A lone tryptophan marks this binding site on the DUF4376 domain-containing protein of Sphingobium baderi. It sits on an alanine-rich helix, which forms the site together with a more polar helical stretch and a loop bearing a phenylalanine and a proline.

Target sequence: MDDLSLWRLVDGELVVCEAEPDPAKDWMNVKIDLDATLAGGFPSQYGPVDLRPGAKQVMMMAVALGQGIDLILLDNSIVTLTASELSDLMNAAFAWEQAQIMATQALRPQ

Starting minibinder, 94 residues: SKLLKFLAKKIPEEAKELEKILKKEAEKPGEGKKEAKKFLEKLAKKAKNPNAIKKYIEKAKKYVGKILAAIIIQALAAFFASKGMAEEFAKALQ

In silico complex, binder last:
Amino acid sequence: MDDLSLWRLVDGELVVCEAEPDPAKDWMNVKIDLDATLAGGFPSQYGPVDLRPGAKQVMMMAVALGQGIDLILLDNSIVTLTASELSDLMNAAFAWEQAQIMATQALRPQ
Amino acid sequence: SKLLKFLAKKIPEEAKELEKILKKEAEKPGEGKKEAKKFLEKLAKKAKNPNAIKKYIEKAKKYVGKILAAIIIQALAAFFASKGMAEEFAKALQ
Repeated sequence: MDDLSLWRLVDGELVVCEAEPDPAKDWMNVKIDLDATLAGGFPSQYGPVDLRPGAKQVMMMAVALGQGIDLILLDNSIVTLTASELSDLMNAAFAWEQAQIMATQALRPQ
Repeated sequence: SKLLKFLAKKIPEEAKELEKILKKEAEKPGEGKKEAKKFLEKLAKKAKNPNAIKKYIEKAKKYVGKILAAIIIQALAAFFASKGMAEEFAKALQ
């Protein structure tokens, strides 16, 4: 539920005011948002790729075995990838995940 | 910076807009918010997967200053990831 203290009446309408600075609350909300972003999957050129540990393990295993797979994406679409394409996908996923973490860590208080 | 050079090469008009937004937010949190919304909407229109960007538009409503800037960077990461350029973007961010 949104913090109603950020709302004001303007000409009889509720409007969202600019957020008050609260570094500890902001940091907690940013970490929650990071978790939600990662849970939404890697926004690849094929669509949203599941990065939960189980899905990662399957993809890593397929790459290690030199086998392609039919990958079910978070939007329920299916993409058929060779082992090489899957390896490239995993490298891109790692890079994206690190970018999300780096952007979030820049906001850590102190 | 490597990020701004990368952006100037790949999305030059948006790179100029981003630099202005970041300056405004650094000087006075909230002053770049209107421009940030427009920037993210442009990014969504150009994205191969607009839905990957739309969630950052909603997220940006909640924040100002450094947090807003970080959300824009996250949206850019998603934008370039959808184009198959996640690794290039990540290198530019370092």

All structures and binding effects here are a prediction model's presumably reasonable guesses, and none has been measured.

At the outset, binder helix 4 meets the target's Asp33 and Thr37, helix 5 runs from target Leu107 to the Phe42 and Pro43 loop, and helix 6 lies along target Asn91 to Met102. Each variant is built on and compared with the template, the best design so far.

## Variant 1: Gln74Arg

Gln74Arg, in helix 5, is predicted to destabilize the complex. The glutamine rests against target Gln100, makes a backbone hydrogen bond with it, and also hydrogen-bonds to target Thr104. With arginine the binder cannot be placed reliably, perhaps because the broad guanidinium group fits this spot poorly. The starting design remains the template.

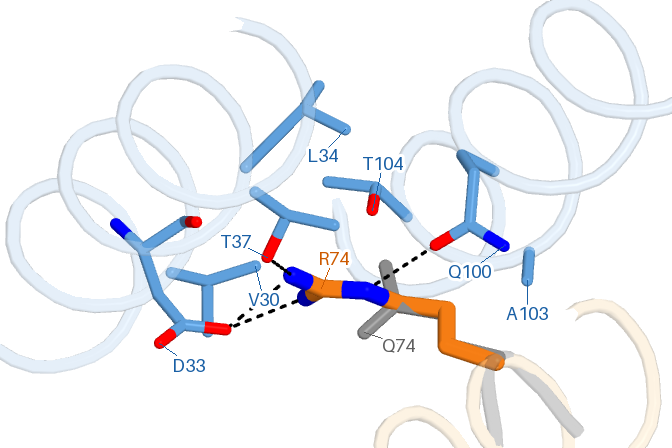
Gln74Arg, with the old side chain in gray, the new one in orange, and target residues including Asp33, Gln100 and Thr104 in blue. Throughout, dashed lines are the polar contacts of just the one model drawn; a bond that most other predictions lack is treated as absent in the text.

## Variant 2: Ala52Val/Ala86Leu

With Ala52Val/Ala86Leu, the modelled interface deteriorates sharply. Binder Ala52 in helix 4 has no consistent target partner, while Ala86 in helix 6 nestles against target Phe42 and Ala92. No dependable binding mode remains. Crowding by the leucine is plausible, though this pair cannot separate the two effects. Neither mutation is kept.

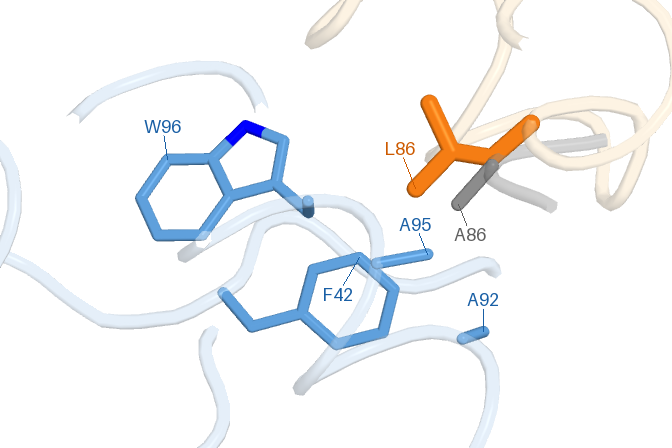
Ala86Leu beside target Phe42, Ala92, Ala95 and Trp96.

## Variant 3: Val64Ile/Leu93Ile

Predicted affinity is lower for Val64Ile/Leu93Ile, and the template stands. Binder Val64 is a loop residue without lasting target contact, whereas Leu93 in helix 6 lies against target Ala99 and Met102. Isoleucine branches closer to the backbone and may fit that patch less well, but the variant's placement is uncertain and either mutation could be responsible.

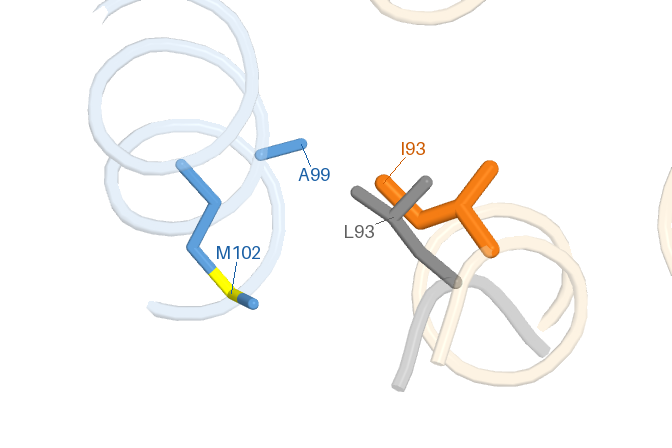
Leu93Ile with target Ala99 and Met102.

## Variant 4: Ile67Val/Glu87Gln

Ile67Val/Glu87Gln is computed to be unfavorable and is dropped. Ile67 in binder helix 5 touches target Asp26, Val30 and Leu107, and Glu87 in helix 6 touches target Asn91, Ala92 and Ala95. One mutation trims nonpolar surface and the other removes a charge. With no trustworthy model of the new complex, their contributions remain unresolved.

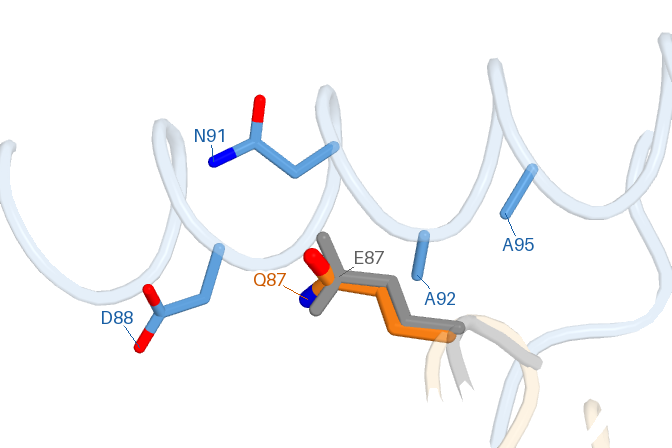
Glu87Gln near target Asp88, Asn91, Ala92 and Ala95.

## Variant 5: Gln74Ala

Gln74Ala is predicted to be very harmful, so the template is unchanged. A methyl group cannot reproduce the glutamine's hydrogen bond to target Thr104 and offers less surface to target Gln100. The binder loses its well-defined position, suggesting that reach and polarity matter here.

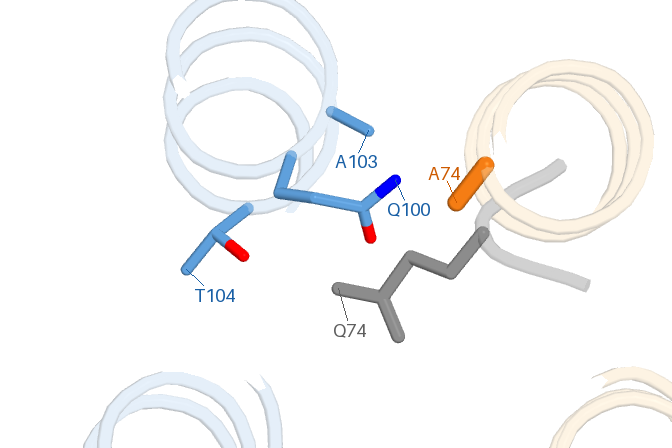
Gln74Ala facing target Gln100, Ala103 and Thr104.

## Variant 6: Glu87Pro

The modelled interface deteriorates severely with Glu87Pro, which is discarded. The glutamate's packing along target Asn91, Ala92 and Ala95 gives way to an uncertain arrangement. Proline lacks a backbone amide hydrogen and restricts the chain, so it may distort helix 6 as well as remove those contacts.

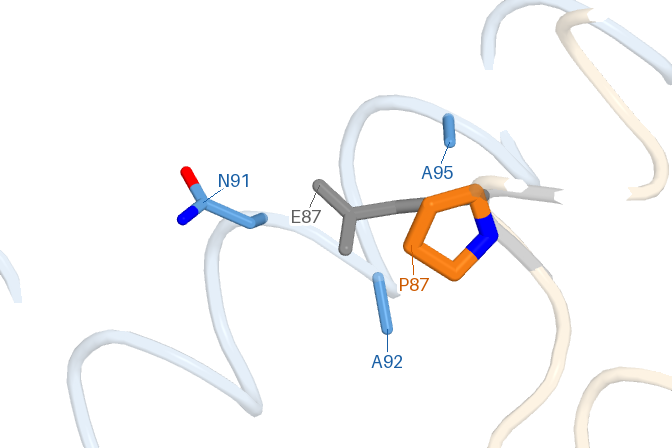
Glu87Pro alongside target Asn91, Ala92 and Ala95.

## Variant 7: Ala52Leu

Ala52Leu is predicted to be harmless, with no real gain. The leucine extends from helix 4 to target Pro43, where the alanine has no regular contact. There seems to be room for bulk here, but the added contact brings no evident benefit, and the template keeps alanine.

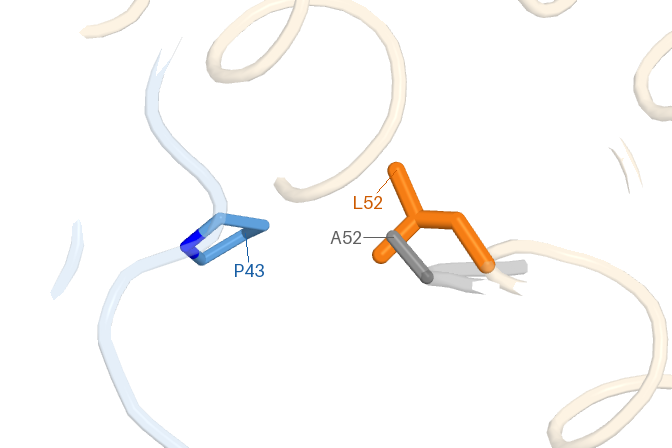
Ala52Leu and target Pro43.

## Variant 8: Lys62Ala

Lys62Ala lowers predicted affinity and is not adopted. This helix 4 lysine forms a salt bridge with target Asp33, which alanine cannot do, and the variant has no clear bound orientation. The acidic side of the site probably benefits from a nearby positive charge.

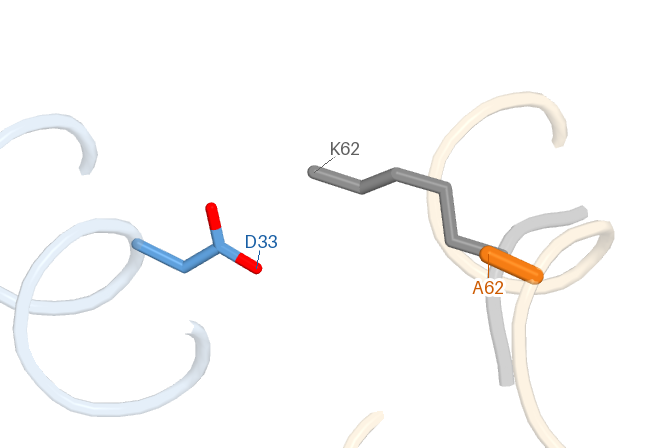
Lys62Ala opposite target Asp33.

## Variant 9: Tyr56Lys

Tyr56Lys is predicted to stabilize the complex. The helix 4 tyrosine only grazes target Thr37 and Gln100, whereas the flexible lysine hydrogen-bonds to Thr37. Binder Lys59 exchanges its own bond to that threonine for a salt bridge with target Asp33. Binder Asn49 gains a hydrogen bond to the backbone of target Ser44, and binder Ala52 meets target Pro43, although binder Ala81 loses target Trp96. The benefit may come from this wider rearrangement. This variant becomes the template.

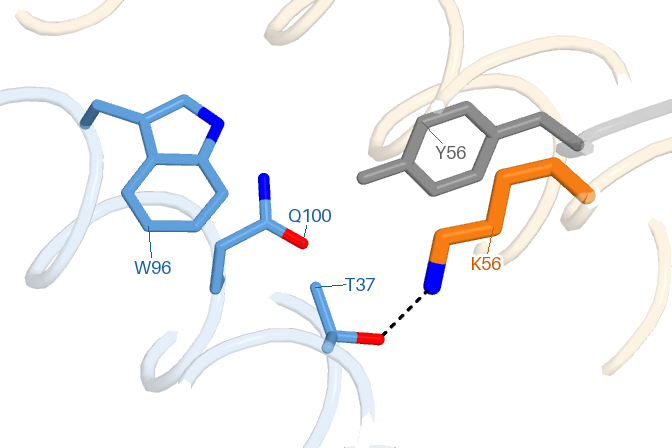
Tyr56Lys with target Thr37, Trp96 and Gln100.

## Variant 10: Gln74Lys

Predicted affinity is higher with Gln74Lys, which is carried forward. In the template, the glutamine touches target Gln100 and Ala103 and hydrogen-bonds to Thr104. Lysine preserves all of this and adds packing against Thr104. Its slender chain and compact amine may supply reach that alanine lacks without the width of arginine.

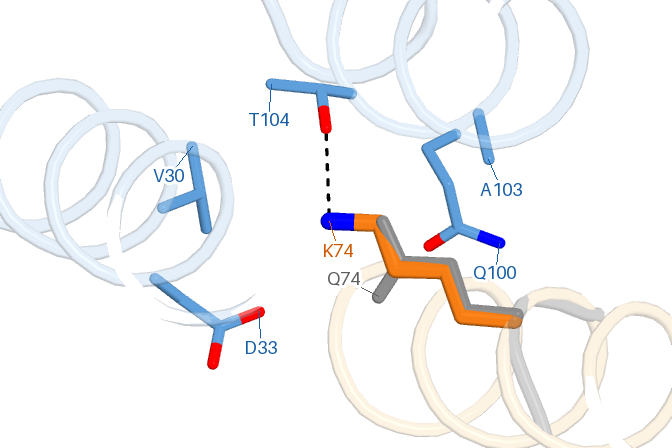
Gln74Lys among target Val30, Asp33, Gln100, Ala103 and Thr104.

## Variant 11: Pro29Arg/Lys74Ser

Pro29Arg/Lys74Ser is computed to be strongly unfavorable and is set aside. Binder Pro29 lies in a loop with no sustained target contact, while binder Lys74 engages target Gln100, Ala103 and Thr104. No convincing complex emerges. Serine is probably too short, in keeping with the alanine result, although the loop mutation may contribute.

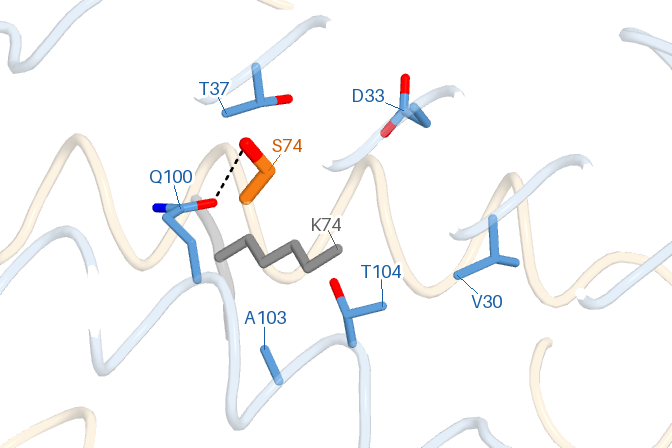
Lys74Ser with target residues including Gln100, Ala103 and Thr104.

## Variant 12: Lys74Arg

Lys74Arg is predicted to destabilize the complex greatly, and lysine stays. The charge is conserved, yet no reliable arrangement replaces the lysine's fit against target Gln100, Ala103 and Thr104. Arginine has now fallen behind both glutamine and lysine, which suggests that shape and hydrogen-bond geometry count for more than charge alone.

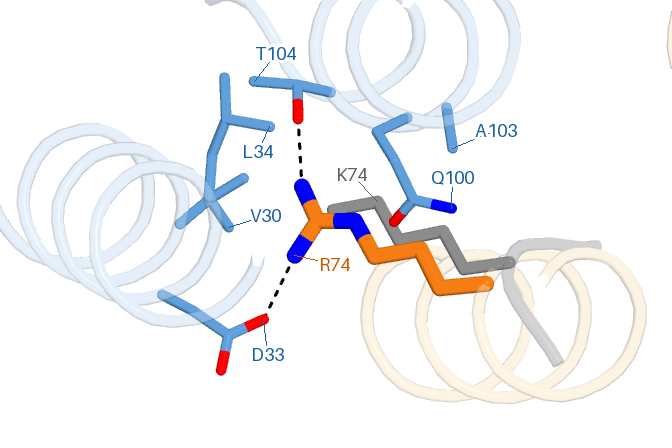
Lys74Arg near target Val30, Asp33, Gln100 and Thr104.

## Variant 13: Ala86Arg/Glu87Asp

For Ala86Arg/Glu87Asp, predicted affinity is much lower, and both mutations are rejected. In the template, binder Ala86 sits against target Phe42 and Ala92, and its neighbor Glu87 against target Asn91 and Ala95. Arginine brings bulk and charge to a nonpolar contact, while aspartate shortens the adjacent side chain. Either might explain why the binder no longer settles into a definite position.

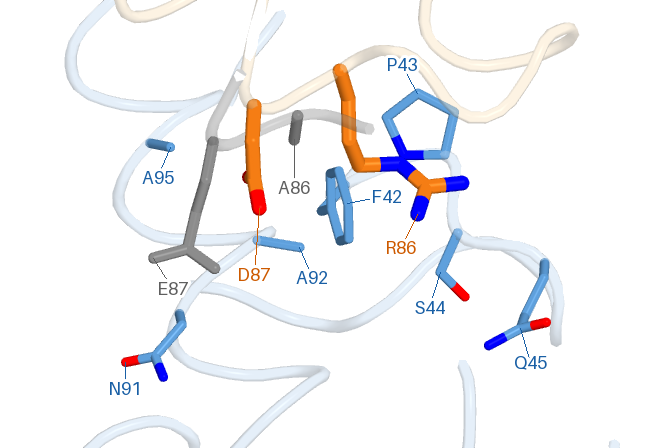
Ala86Arg/Glu87Asp with target residues including Phe42, Asn91, Ala92 and Ala95.

## Variant 14: Ala86Leu

Ala86Leu alone is predicted to be highly harmful and is not kept. The alanine's contact with target Phe42 and Ala92 gives way to a poorly defined complex, this time without any mutation at binder position 52. Since leucine is also nonpolar and favors helices, size is the likely problem.

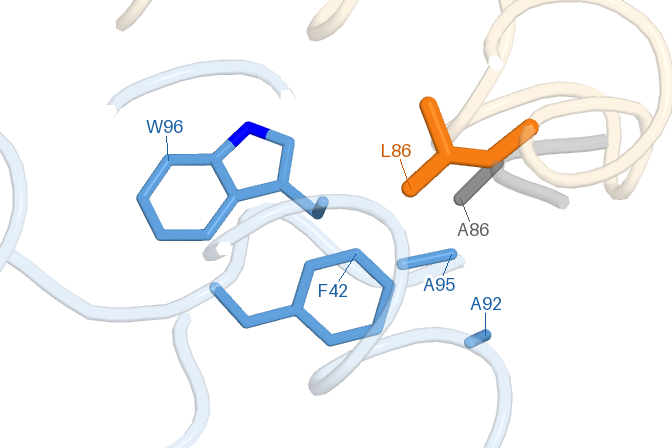
Ala86Leu amid target Phe42, Ala92, Ala95 and Trp96.

## Variant 15: Tyr63His

Tyr63His leaves predicted affinity about the same. This binder loop tyrosine only brushes target Asp26 and Asn29, and histidine makes no persistent contact. Such a marginal interaction apparently costs little to lose. The template retains tyrosine.

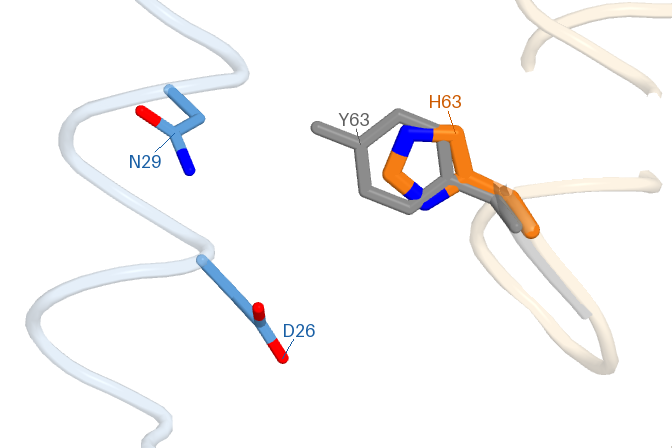
Tyr63His near target Asp26 and Asn29.

## Variant 16: Ala78Tyr

With Ala78Tyr in helix 5, the modelled interface deteriorates markedly. Alanine scarcely reaches target Pro43 and Trp96, while tyrosine presses against both and against Thr37. Binder Ala81 also regains target Trp96. However, binder Asn49 loses its bond to target Ser44, and binder Ala52 parts from target Pro43. The large ring may wedge that part of the binder away from the target loop. The mutation is discarded.

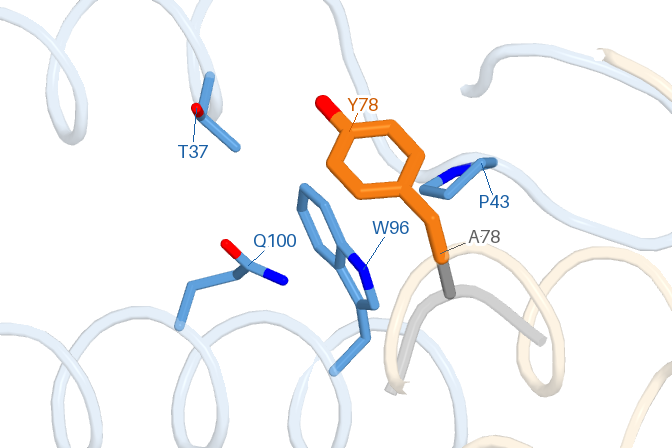
Ala78Tyr with target Thr37, Pro43, Trp96 and Gln100.

## Variant 17: Tyr63Phe

Tyr63Phe is computed to be roughly neutral, and the template stands. Without its hydroxyl, the ring goes from skimming target Asp26 and Asn29 to resting on Asn29, and binder Ile67 picks up target Val30. Meanwhile, binder Lys59 loses its salt bridge to target Asp33, and binder Lys74 its packing against target Gln100 and Thr104. These shifts may cancel out.

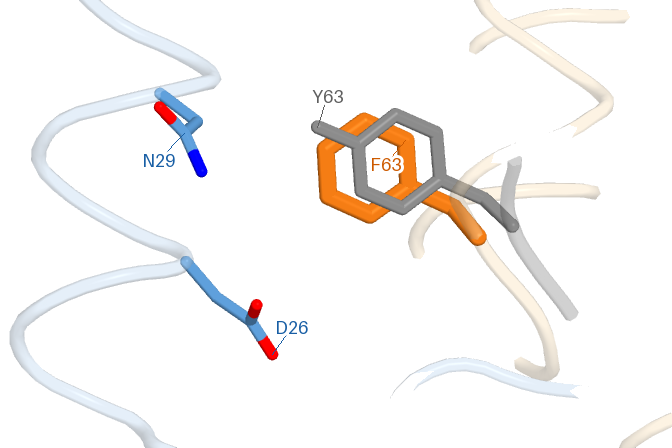
Tyr63Phe beside target Asp26 and Asn29.

## Variant 18: Lys59Tyr/Val64Thr

The modelled interface improves with Lys59Tyr/Val64Thr, and both mutations enter the template. In helix 4, tyrosine keeps the lysine's packing against target Asp33 but gives up the salt bridge. Binder loop position 64 has no regular target partner before or after. These contacts do not explain the gain, and neither mutation can be credited alone.

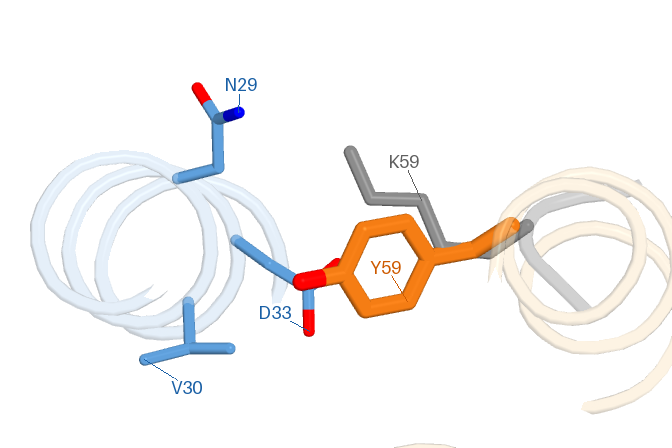
Lys59Tyr with target Asn29, Val30 and Asp33.

## Variant 19: Ala78Asn

Ala78Asn is predicted to be helpful and joins the template. Where alanine makes only glancing contact, asparagine lies against target Pro43 and hydrogen-bonds to target Trp96 and Gln100. Binder Asn49 and Ala81 gain packing against target Pro43 and Trp96, respectively, and binder Lys74 adds a backbone hydrogen bond with target Gln100. A compact amide seems to satisfy polar groups in a space that accommodates tyrosine poorly.

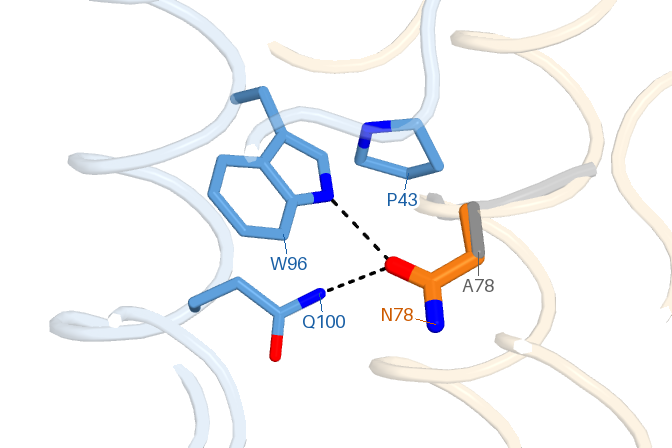
Ala78Asn with target Pro43, Trp96 and Gln100.

## The resulting design

Variant 19 is the best overall. It carries Tyr56Lys/Lys59Tyr/Val64Thr/Gln74Lys/Ala78Asn, and its interface is confidently modelled and greatly improved over the start.

Final sequence: SKLLKFLAKKIPEEAKELEKILKKEAEKPGEGKKEAKKFLEKLAKKAKNPNAIKKKIEYAKKYTGKILAAIIIKALANFFASKGMAEEFAKALQ

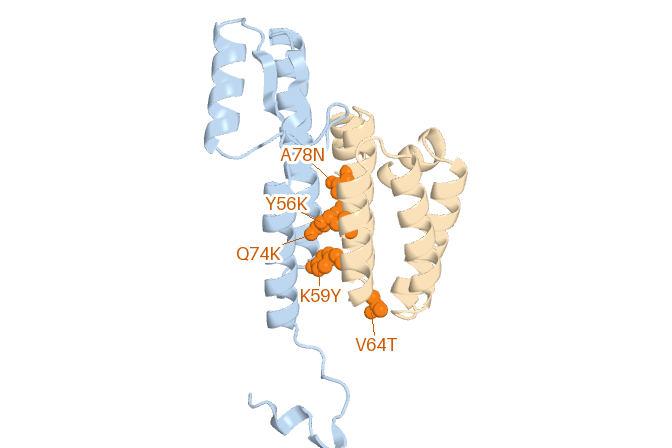
The final complex, with the target in pale blue, the binder in pale orange, and side chains that differ from the start as orange spheres.

## What this target wants

At the center of the interface, the predictions favor polar side chains of closely matched size on helix 5. Binder position 74 does best with lysine, which in the final model lies along target Gln100, Ala103 and Thr104, hydrogen-bonds to Thr104 and forms a salt bridge with Asp33. Glutamine is workable, but arginine and short side chains are disfavored. Position 78 favors asparagine, which bonds to target Trp96 and Gln100, while a bulky tyrosine is predicted to be very harmful despite its added contacts.

On helix 4, the predictions favor hydrogen-bond donors and positive charge facing target Thr37 and Asp33. Binder Lys56 ultimately engages both, while binder Tyr59, tested only together with Thr64, touches target Asp33 and bonds to the backbone of target Asn29. Binder Lys62 is preferred to alanine in the starting design, although its salt bridge is absent from the final model.

Close packing carries the rest. Binder Ala81 and Ser82 hold the target loop at Pro43, binder Ile67 and Ala70 cover target Leu107, and helix 6 follows the target's alanine-rich face. There the predictions favor a small alanine at binder position 86 and no proline at 87. They also lean toward keeping binder Ile67, Glu87 and Leu93, though conservative replacements were tried only in pairs. Binder positions 52 and 63 tolerate the substitutions tested, with no predicted gain.